Nanobody substitutions against a Mesorhizobium NIPSNAP protein

The target is a NIPSNAP domain-containing protein from unclassified Mesorhizobium.

Target sequence: MTGVVVIQIHHLRSGAEADFAGNFETDAVPVLIGASGRLLGAFITEHAENSFPRLPVRLSENVFIAVTGFDSPEAHASYEAAVAASPQWQAADVTWRTETLRLTPTSQSLLR

Starting nanobody, numbered sequentially along the chain: QVQLVESGGGSVQAGGSLRLSCAASGYTSGISIMGWFRQAPGKEREGVAALSVKKGSTYYADSVKGRFTVSLDNAKNTVYLQMNSLKPEDTALYYCAAYEIPFRGGVMRLGKEYWGQGTQVTVSA

Backbone model:
Amino acid sequence: MTGVVVIQIHHLRSGAEADFAGNFETDAVPVLIGASGRLLGAFITEHAENSFPRLPVRLSENVFIAVTGFDSPEAHASYEAAVAASPQWQAADVTWRTETLRLTPTSQSLLR
Amino acid sequence: QVQLVESGGGSVQAGGSLRLSCAASGYTSGISIMGWFRQAPGKEREGVAALSVKKGSTYYADSVKGRFTVSLDNAKNTVYLQMNSLKPEDTALYYCAAYEIPFRGGVMRLGKEYWGQGTQVTVSA
Repeated sequence: MTGVVVIQIHHLRSGAEADFAGNFETDAVPVLIGASGRLLGAFITEHAENSFPRLPVRLSENVFIAVTGFDSPEAHASYEAAVAASPQWQAADVTWRTETLRLTPTSQSLLR
Repeated sequence: QVQLVESGGGSVQAGGSLRLSCAASGYTSGISIMGWFRQAPGKEREGVAALSVKKGSTYYADSVKGRFTVSLDNAKNTVYLQMNSLKPEDTALYYCAAYEIPFRGGVMRLGKEYWGQGTQVTVSA
């Protein structure tokens, strides 16, 4: 059972999505797992450039979203400090905005 | 469909060393992260060390930095944990874990985690 859920939305410059996702996997996820965090989900914007017909839902922004879980707010803070100190994880070069939401789930909120 | 088997645990006096091994078998080509966790009696499981299979980037818990080293033998699909300067506080059941990449192309795929059965490490004062 996870004490907190964190949603982090990175807004990326155009074209950076695949490289960002790869670097997250190689450079951030080891820190996450080592800090006793769990990766609950990860998402990137899908742009269906040569598709016909086009997808019915489009995002106007290039985003990478990570959904992570931690046993406590303190564990989340430890992860944030470790990833900020990591010389390998350099998210700032390709992001222009990052939003972080930290949620304390209840059984009712998880079911909705 | 990945199986992880740990070995190398045992009893040692404080200040000693042990090397744990974790052999991965099955469809291992999708594994992107391997790591070590431990759980002492009455405590929650905690991460000890992890590495990226593709890039070799490593992570260590603060409590083991400078004493433990994680490494990978790609030819044998085996990850190691070299534990030096062991302390009684390192006594725990040590688990190997492996993790697959969870997504492709904007369509979410839940990642898969694989766990070994654990190997006991006991450090006497």

All structures and outcomes below are a model's predictions, and none has been checked by experiment.

1. What does Y59->M do in the binder's CDR2, where the tyrosine rests on target P30, V31 and G34? Predicted affinity falls, so the starting sequence remains the working design. The model cannot place the variant reliably, but a flexible methionine may cover this helical surface less well than a flat ring.

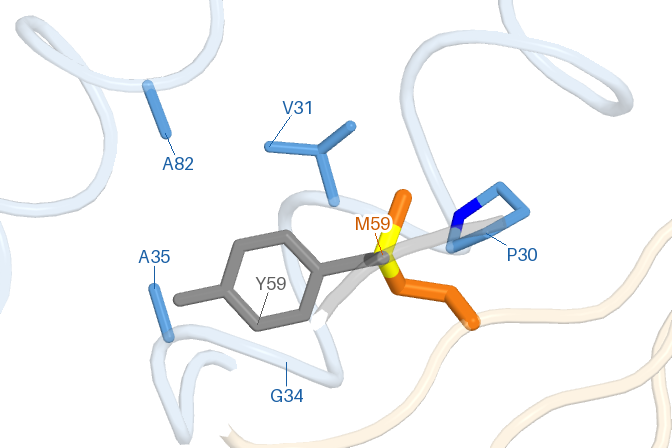
Binder Y59->M, with the old side chain gray, the new one orange, and target P30, V31, G34, A35 and A82 blue. Throughout, dashed lines are the polar contacts of just the one model drawn; the description keeps to bonds found in a majority of the models.

2. Binder I33, in CDR1, lies against target V29, P30 and I33; how does I33->L fare? The variant is expected to be a weaker binder and is dropped. No dependable pose emerges. Since the two side chains match in size, the position of the branch probably matters.

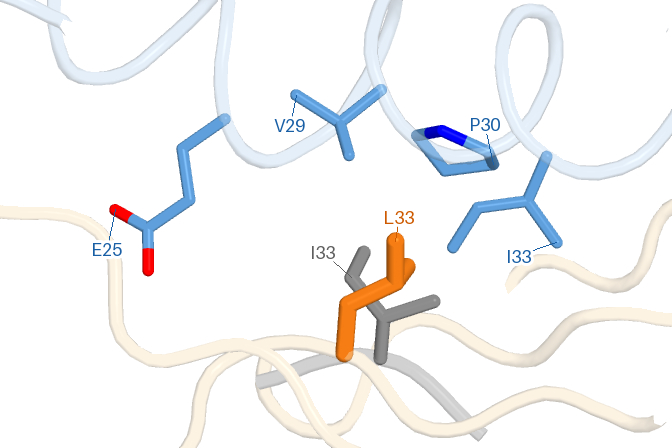
Binder I33->L beside target E25, V29, P30 and I33.

3. What follows from M108->A in the binder's CDR3, where methionine contacts target A42 and F43? Predicted affinity is lower, and methionine stays. The variant's placement is uncertain, though alanine plausibly leaves this target strand too bare.

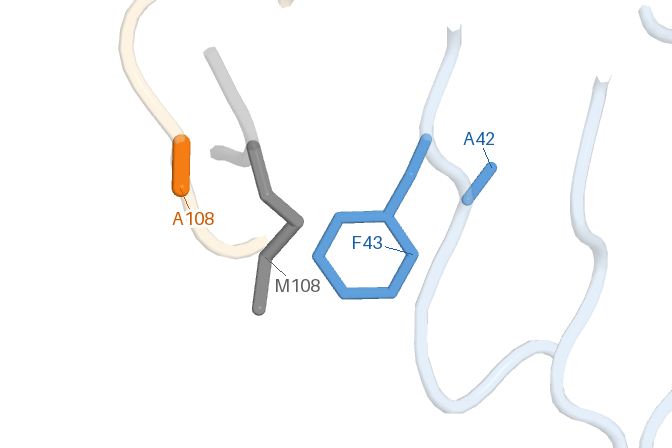
Binder M108->A, overlaid on the earlier pose, near target A42 and F43.

4. How does M108->L fare at that same contact with target A42 and F43? It is less likely to bind than the working design, by the model, and is set aside. With no trustworthy pose, one can only infer that methionine's reach or flexibility counts in this background.

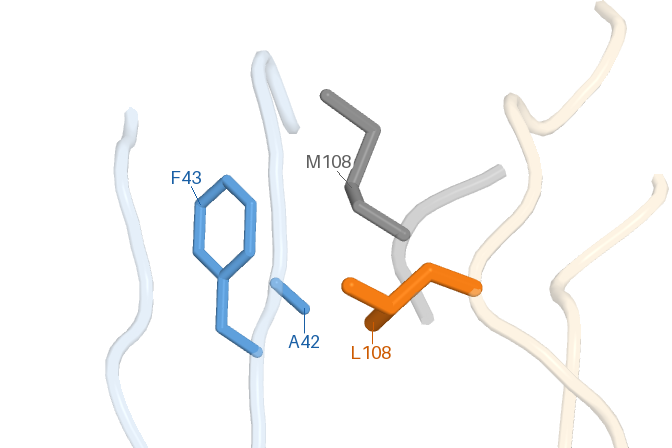
Binder M108->L, overlaid on the earlier pose, near target A42 and F43.

5. Binder K54 in CDR2 touches target T26, and binder I101 in CDR3 touches target E25; what does K54->Y/I101->L bring? Predicted affinity decreases, and neither substitution is kept. The model settles on no clear complex. Losing a positive charge near acidic target residues could hurt, as could reshaping position 101, but the two cannot be separated.

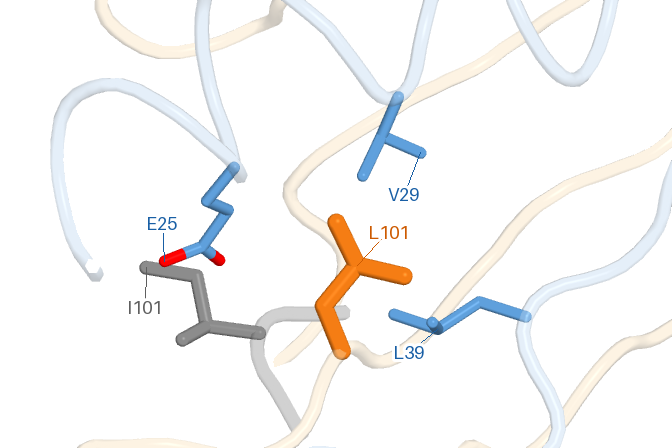
Binder I101->L with target E25, V29 and L39.

6. What about R109->P/L110->T in CDR3, where the arginine has no lasting target contact and the leucine only grazes target L40? Predicted affinity rises, and both substitutions enter the working design. Neither new residue holds a steady contact, although binder S57 now packs against target D27. An effect on loop shape is possible, but neither substitution can be credited alone.

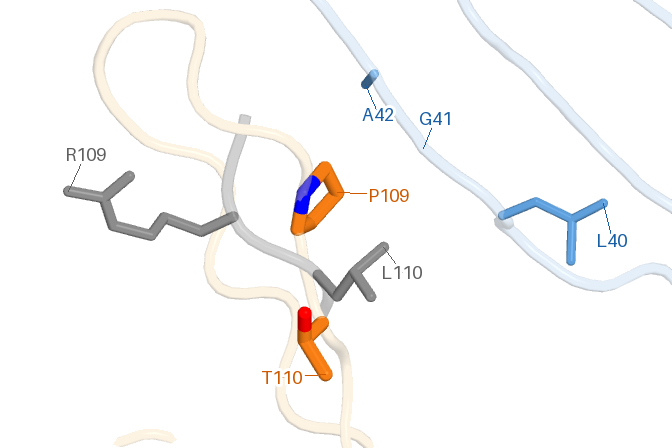
Binder R109->P/L110->T near target L40, G41 and A42.

7. With binder Y59 now lying on target V31 and G34, what does Y59->M do in this background? Predicted affinity falls sharply, so tyrosine is retained. Again there is no reliable pose. Two losses in different backgrounds suggest that the ring suits the shallow surface around the target's glycine.

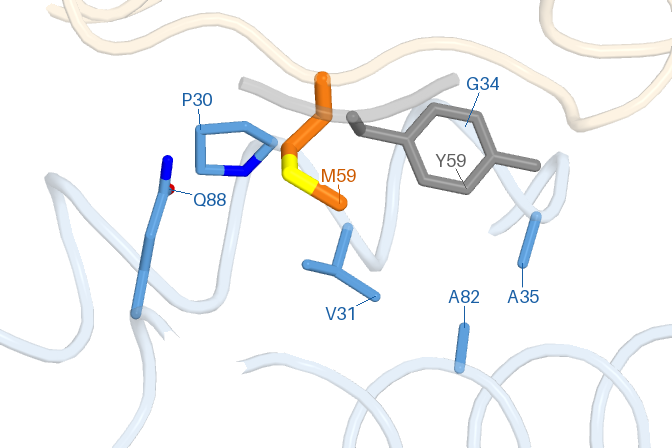
Binder Y59->M with target P30, V31, G34, A35, A82 and Q88.

8. Binder M108 now only brushes target L40, G41 and A42; how does M108->L compare here? Predicted affinity is about the same, and the working design keeps methionine. Leucine skims target A42, binder F103 gains target E25, and binder S57 loses its packing against target D27. The contrast with round 4 may reflect methionine having less contact to lose.

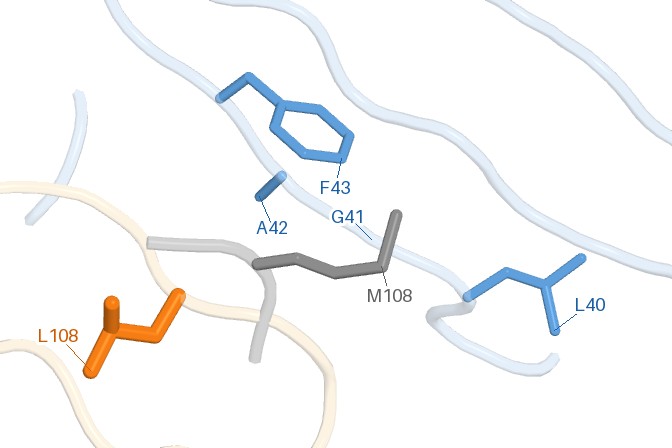
Binder M108->L beside target L40, G41, A42 and F43.

9. What happens with I101->R, replacing a binder side chain that now leans on target V29? The variant is far less likely to bind, by the model, and is discarded. Its docking is unresolved, but a long, charged side chain probably fits poorly against valine, even with target E25 nearby.

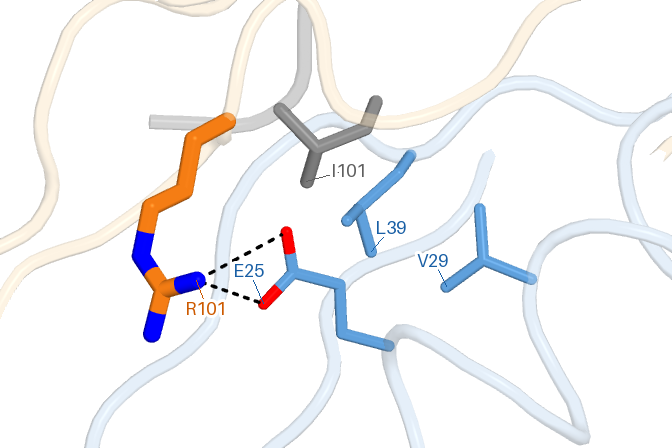
Binder I101->R with target E25, V29 and L39.

10. Binder S32 in CDR1 makes only glancing contact with target E25; what does S32->R change? Predicted affinity holds roughly steady, and serine stays. Arginine packs against target E25 and forms a salt bridge with it, while binder K54 loses its own bridge to that glutamate. One charge pair seems simply to replace another.

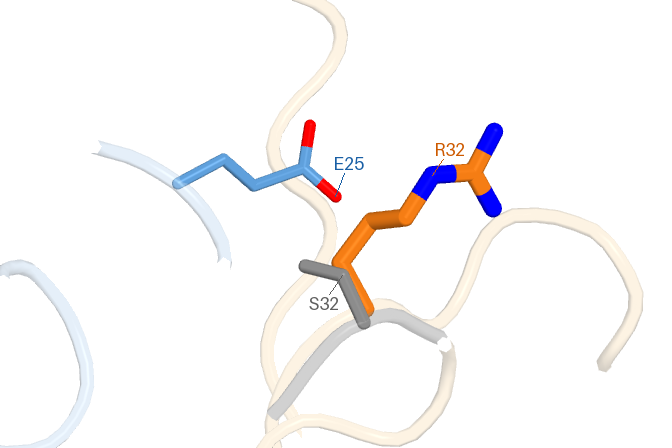
Binder S32->R and target E25.

11. What comes of A50->M in CDR2, where the binder's alanine sits against target P30? Predicted affinity increases greatly, and this becomes the working design. Methionine keeps that contact and extends to target I33 and G34, although binder F103 leaves target A21. The longer nonpolar side chain likely fills space along the helix that alanine leaves empty.

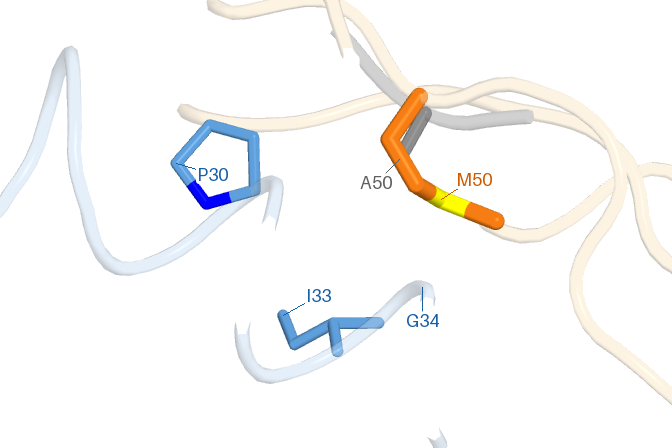
Binder A50->M with target P30, I33 and G34.

12. Binder M50 spans target P30, I33 and G34, while binder G106 in CDR3 has no stable partner; how does M50->F/G106->Y fare? It is expected to be a weaker binder and is not adopted. Phenylalanine loses target P30, tyrosine just reaches target F43, and binder F103 gains target A21 and I44. A rigid ring at 50 may follow the helix less closely, though the tyrosine could also be responsible.

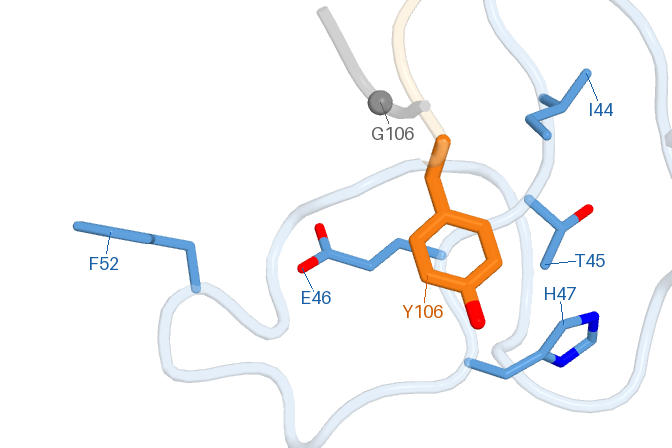
Binder G106->Y near target I44, T45, E46, H47 and F52.

13. What does G106->V do on its own, replacing that same unengaged glycine? Predicted affinity is essentially unchanged, so glycine remains. Valine meets target I44 and E46, and a backbone hydrogen bond appears from binder T58 to target Q88. The added contacts do not explain the flat result.

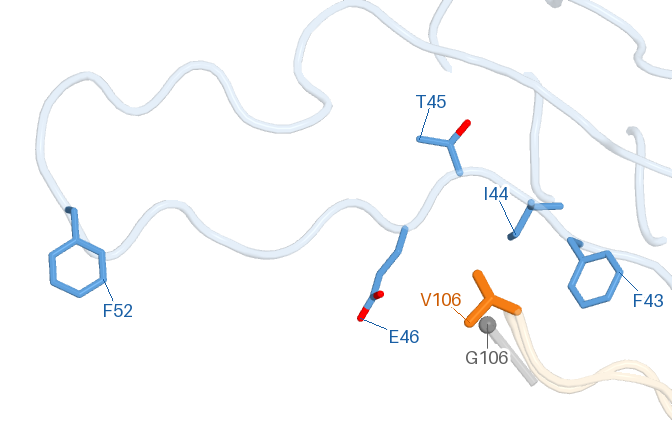
Binder G106->V near target F43, I44, T45, E46 and F52.

14. And G106->K, which puts a charge where glycine makes no steady contact? The variant is about as likely to bind, by the model, and is not carried forward. Lysine lies against target I44 and E46, with a hydrogen bond between its backbone and that of I44. Binder T58 bonds to target Q88, and binder F103 gains target A21 and I44. Perhaps the cost of replacing a flexible glycine offsets these additions.

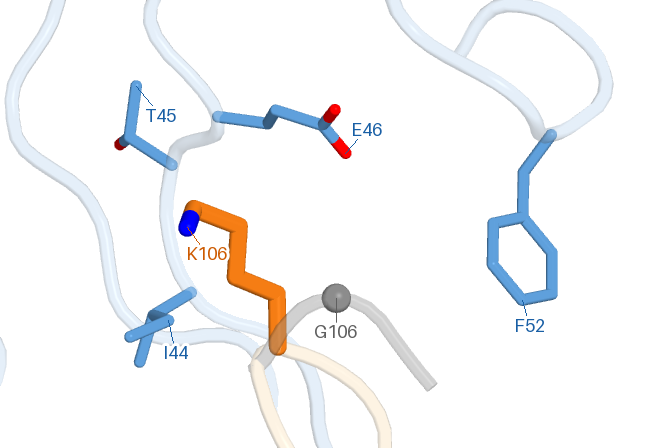
Binder G106->K near target I44, T45, E46 and F52.

15. With binder M50 in place and binder S32 still just grazing target E25, what does S32->R do? Predicted affinity scarcely moves, leaving the working design as it is. Arginine again takes over binder K54's salt bridge with target E25, while target Q88 trades packing with binder S57 for a backbone hydrogen bond from binder T58. These exchanges apparently cancel.

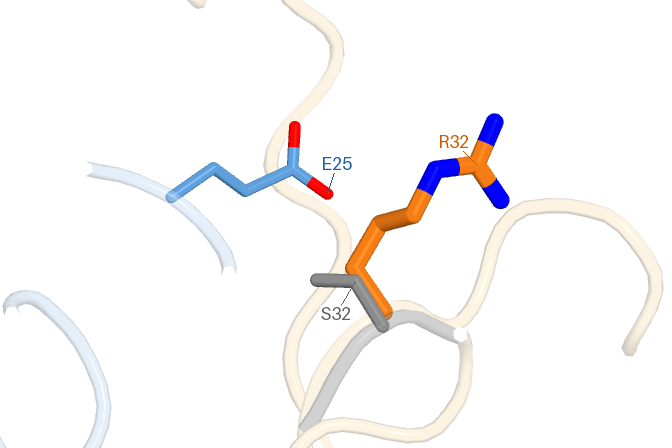
Binder S32->R beside target E25.

16. Binder S57 hydrogen-bonds to target D27 and touches target Q88, while binder Y59 covers target V31 and G34; what results from S57->E/Y59->D in CDR2? Predicted affinity is much lower, and the pair is rejected. The model finds no convincing arrangement. Repulsion from target D27 and loss of the aromatic ring are both plausible causes.

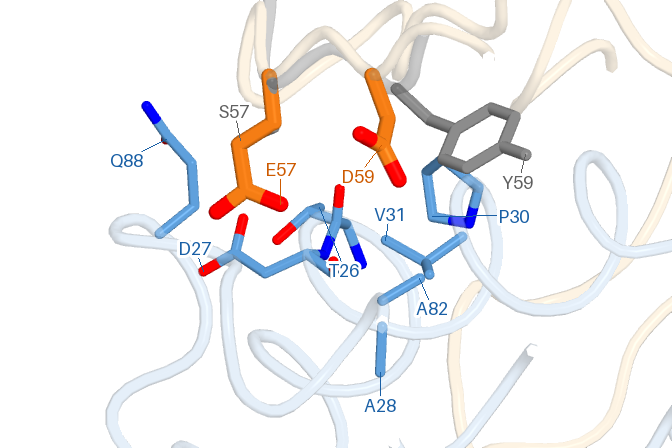
Binder S57->E/Y59->D, overlaid on the earlier pose, with target residues including T26, D27, P30, V31 and Q88.

17. How does P109->K fare in CDR3, where the binder's proline holds no steady contact? Predicted affinity is higher, and lysine joins the working design. It only brushes target L39, L40 and G41, but binder S32 gains a hydrogen bond to target E25, binder F103 regains target A21, and the backbones of binder G106 and target I44 pair. Removing proline's constraint may let the loop settle along the target strand.

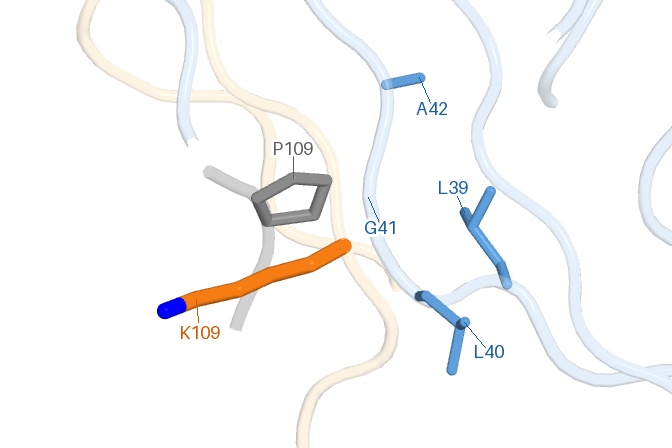
Binder P109->K with target L39, L40, G41 and A42.

18. Binder I33 now rests on target V29 and P30; what does I33->V do? Predicted affinity stays about level, and isoleucine is kept. Valine holds target P30 and exchanges target V29 for target I33. Valine and isoleucine both branch next to the backbone, which may explain the contrast with leucine in round 2, though the backgrounds differ.

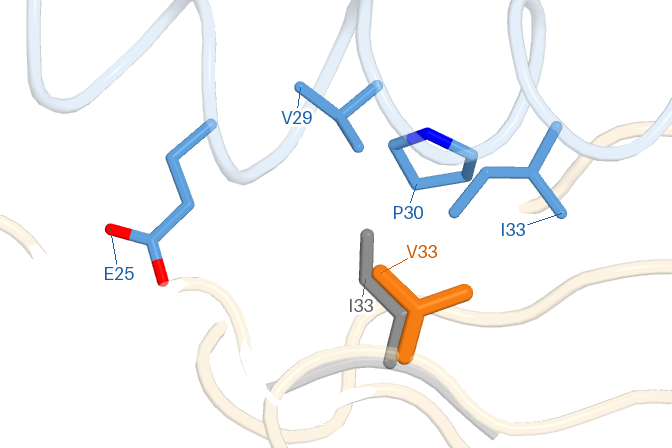
Binder I33->V beside target E25, V29, P30 and I33.

The best design overall comes from round 17. It differs from the start by A50->M/R109->K/L110->T, has a confidently modelled interface, and is expected to be a much stronger binder.

Final sequence: QVQLVESGGGSVQAGGSLRLSCAASGYTSGISIMGWFRQAPGKEREGVAMLSVKKGSTYYADSVKGRFTVSLDNAKNTVYLQMNSLKPEDTALYYCAAYEIPFRGGVMKTGKEYWGQGTQVTVSA

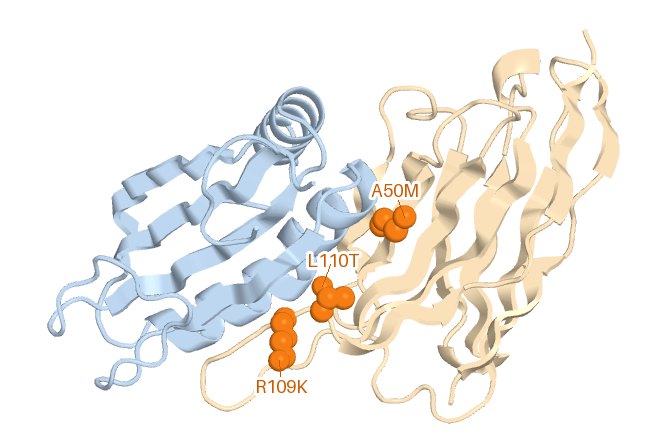
The final complex, with the target pale blue, the binder pale orange and the side chains that differ from the start as orange spheres.

Against this target, the predictions favor nonpolar cover for the helical patch formed by target V29, P30, V31, I33 and G34. On the binder, that means a long, flexible methionine at 50, a tyrosine ring at 59 and isoleucine or valine at 33, supported by F37 and Y99. The neighboring polar stretch, target E25, T26 and D27, is met by binder lysines at 54 and 55 and hydrogen-bonding serines at 32 and 57.

They also favor a CDR3 that lies along the target strand from L39 to I44. In the final model, binder G106 and M108 pair backbones with target I44 and A42, and binder T110 hydrogen-bonds to the backbone of target L39. Binder F103, V107 and M108 supply hydrophobic packing, with M108 reaching target A21, F24 and E25. Lysine is preferred over proline at binder position 109.

The predictions argue against removing the binder's ring at 59, or placing leucine at 33, arginine at 101 or alanine at 108. They also disfavor acids at 57 and 59 together, as well as the pairs K54->Y/I101->L and M50->F/G106->Y. Extra contacts alone are a poor guide: neither valine or lysine at 106 nor an arginine competing for target E25 raises predicted affinity.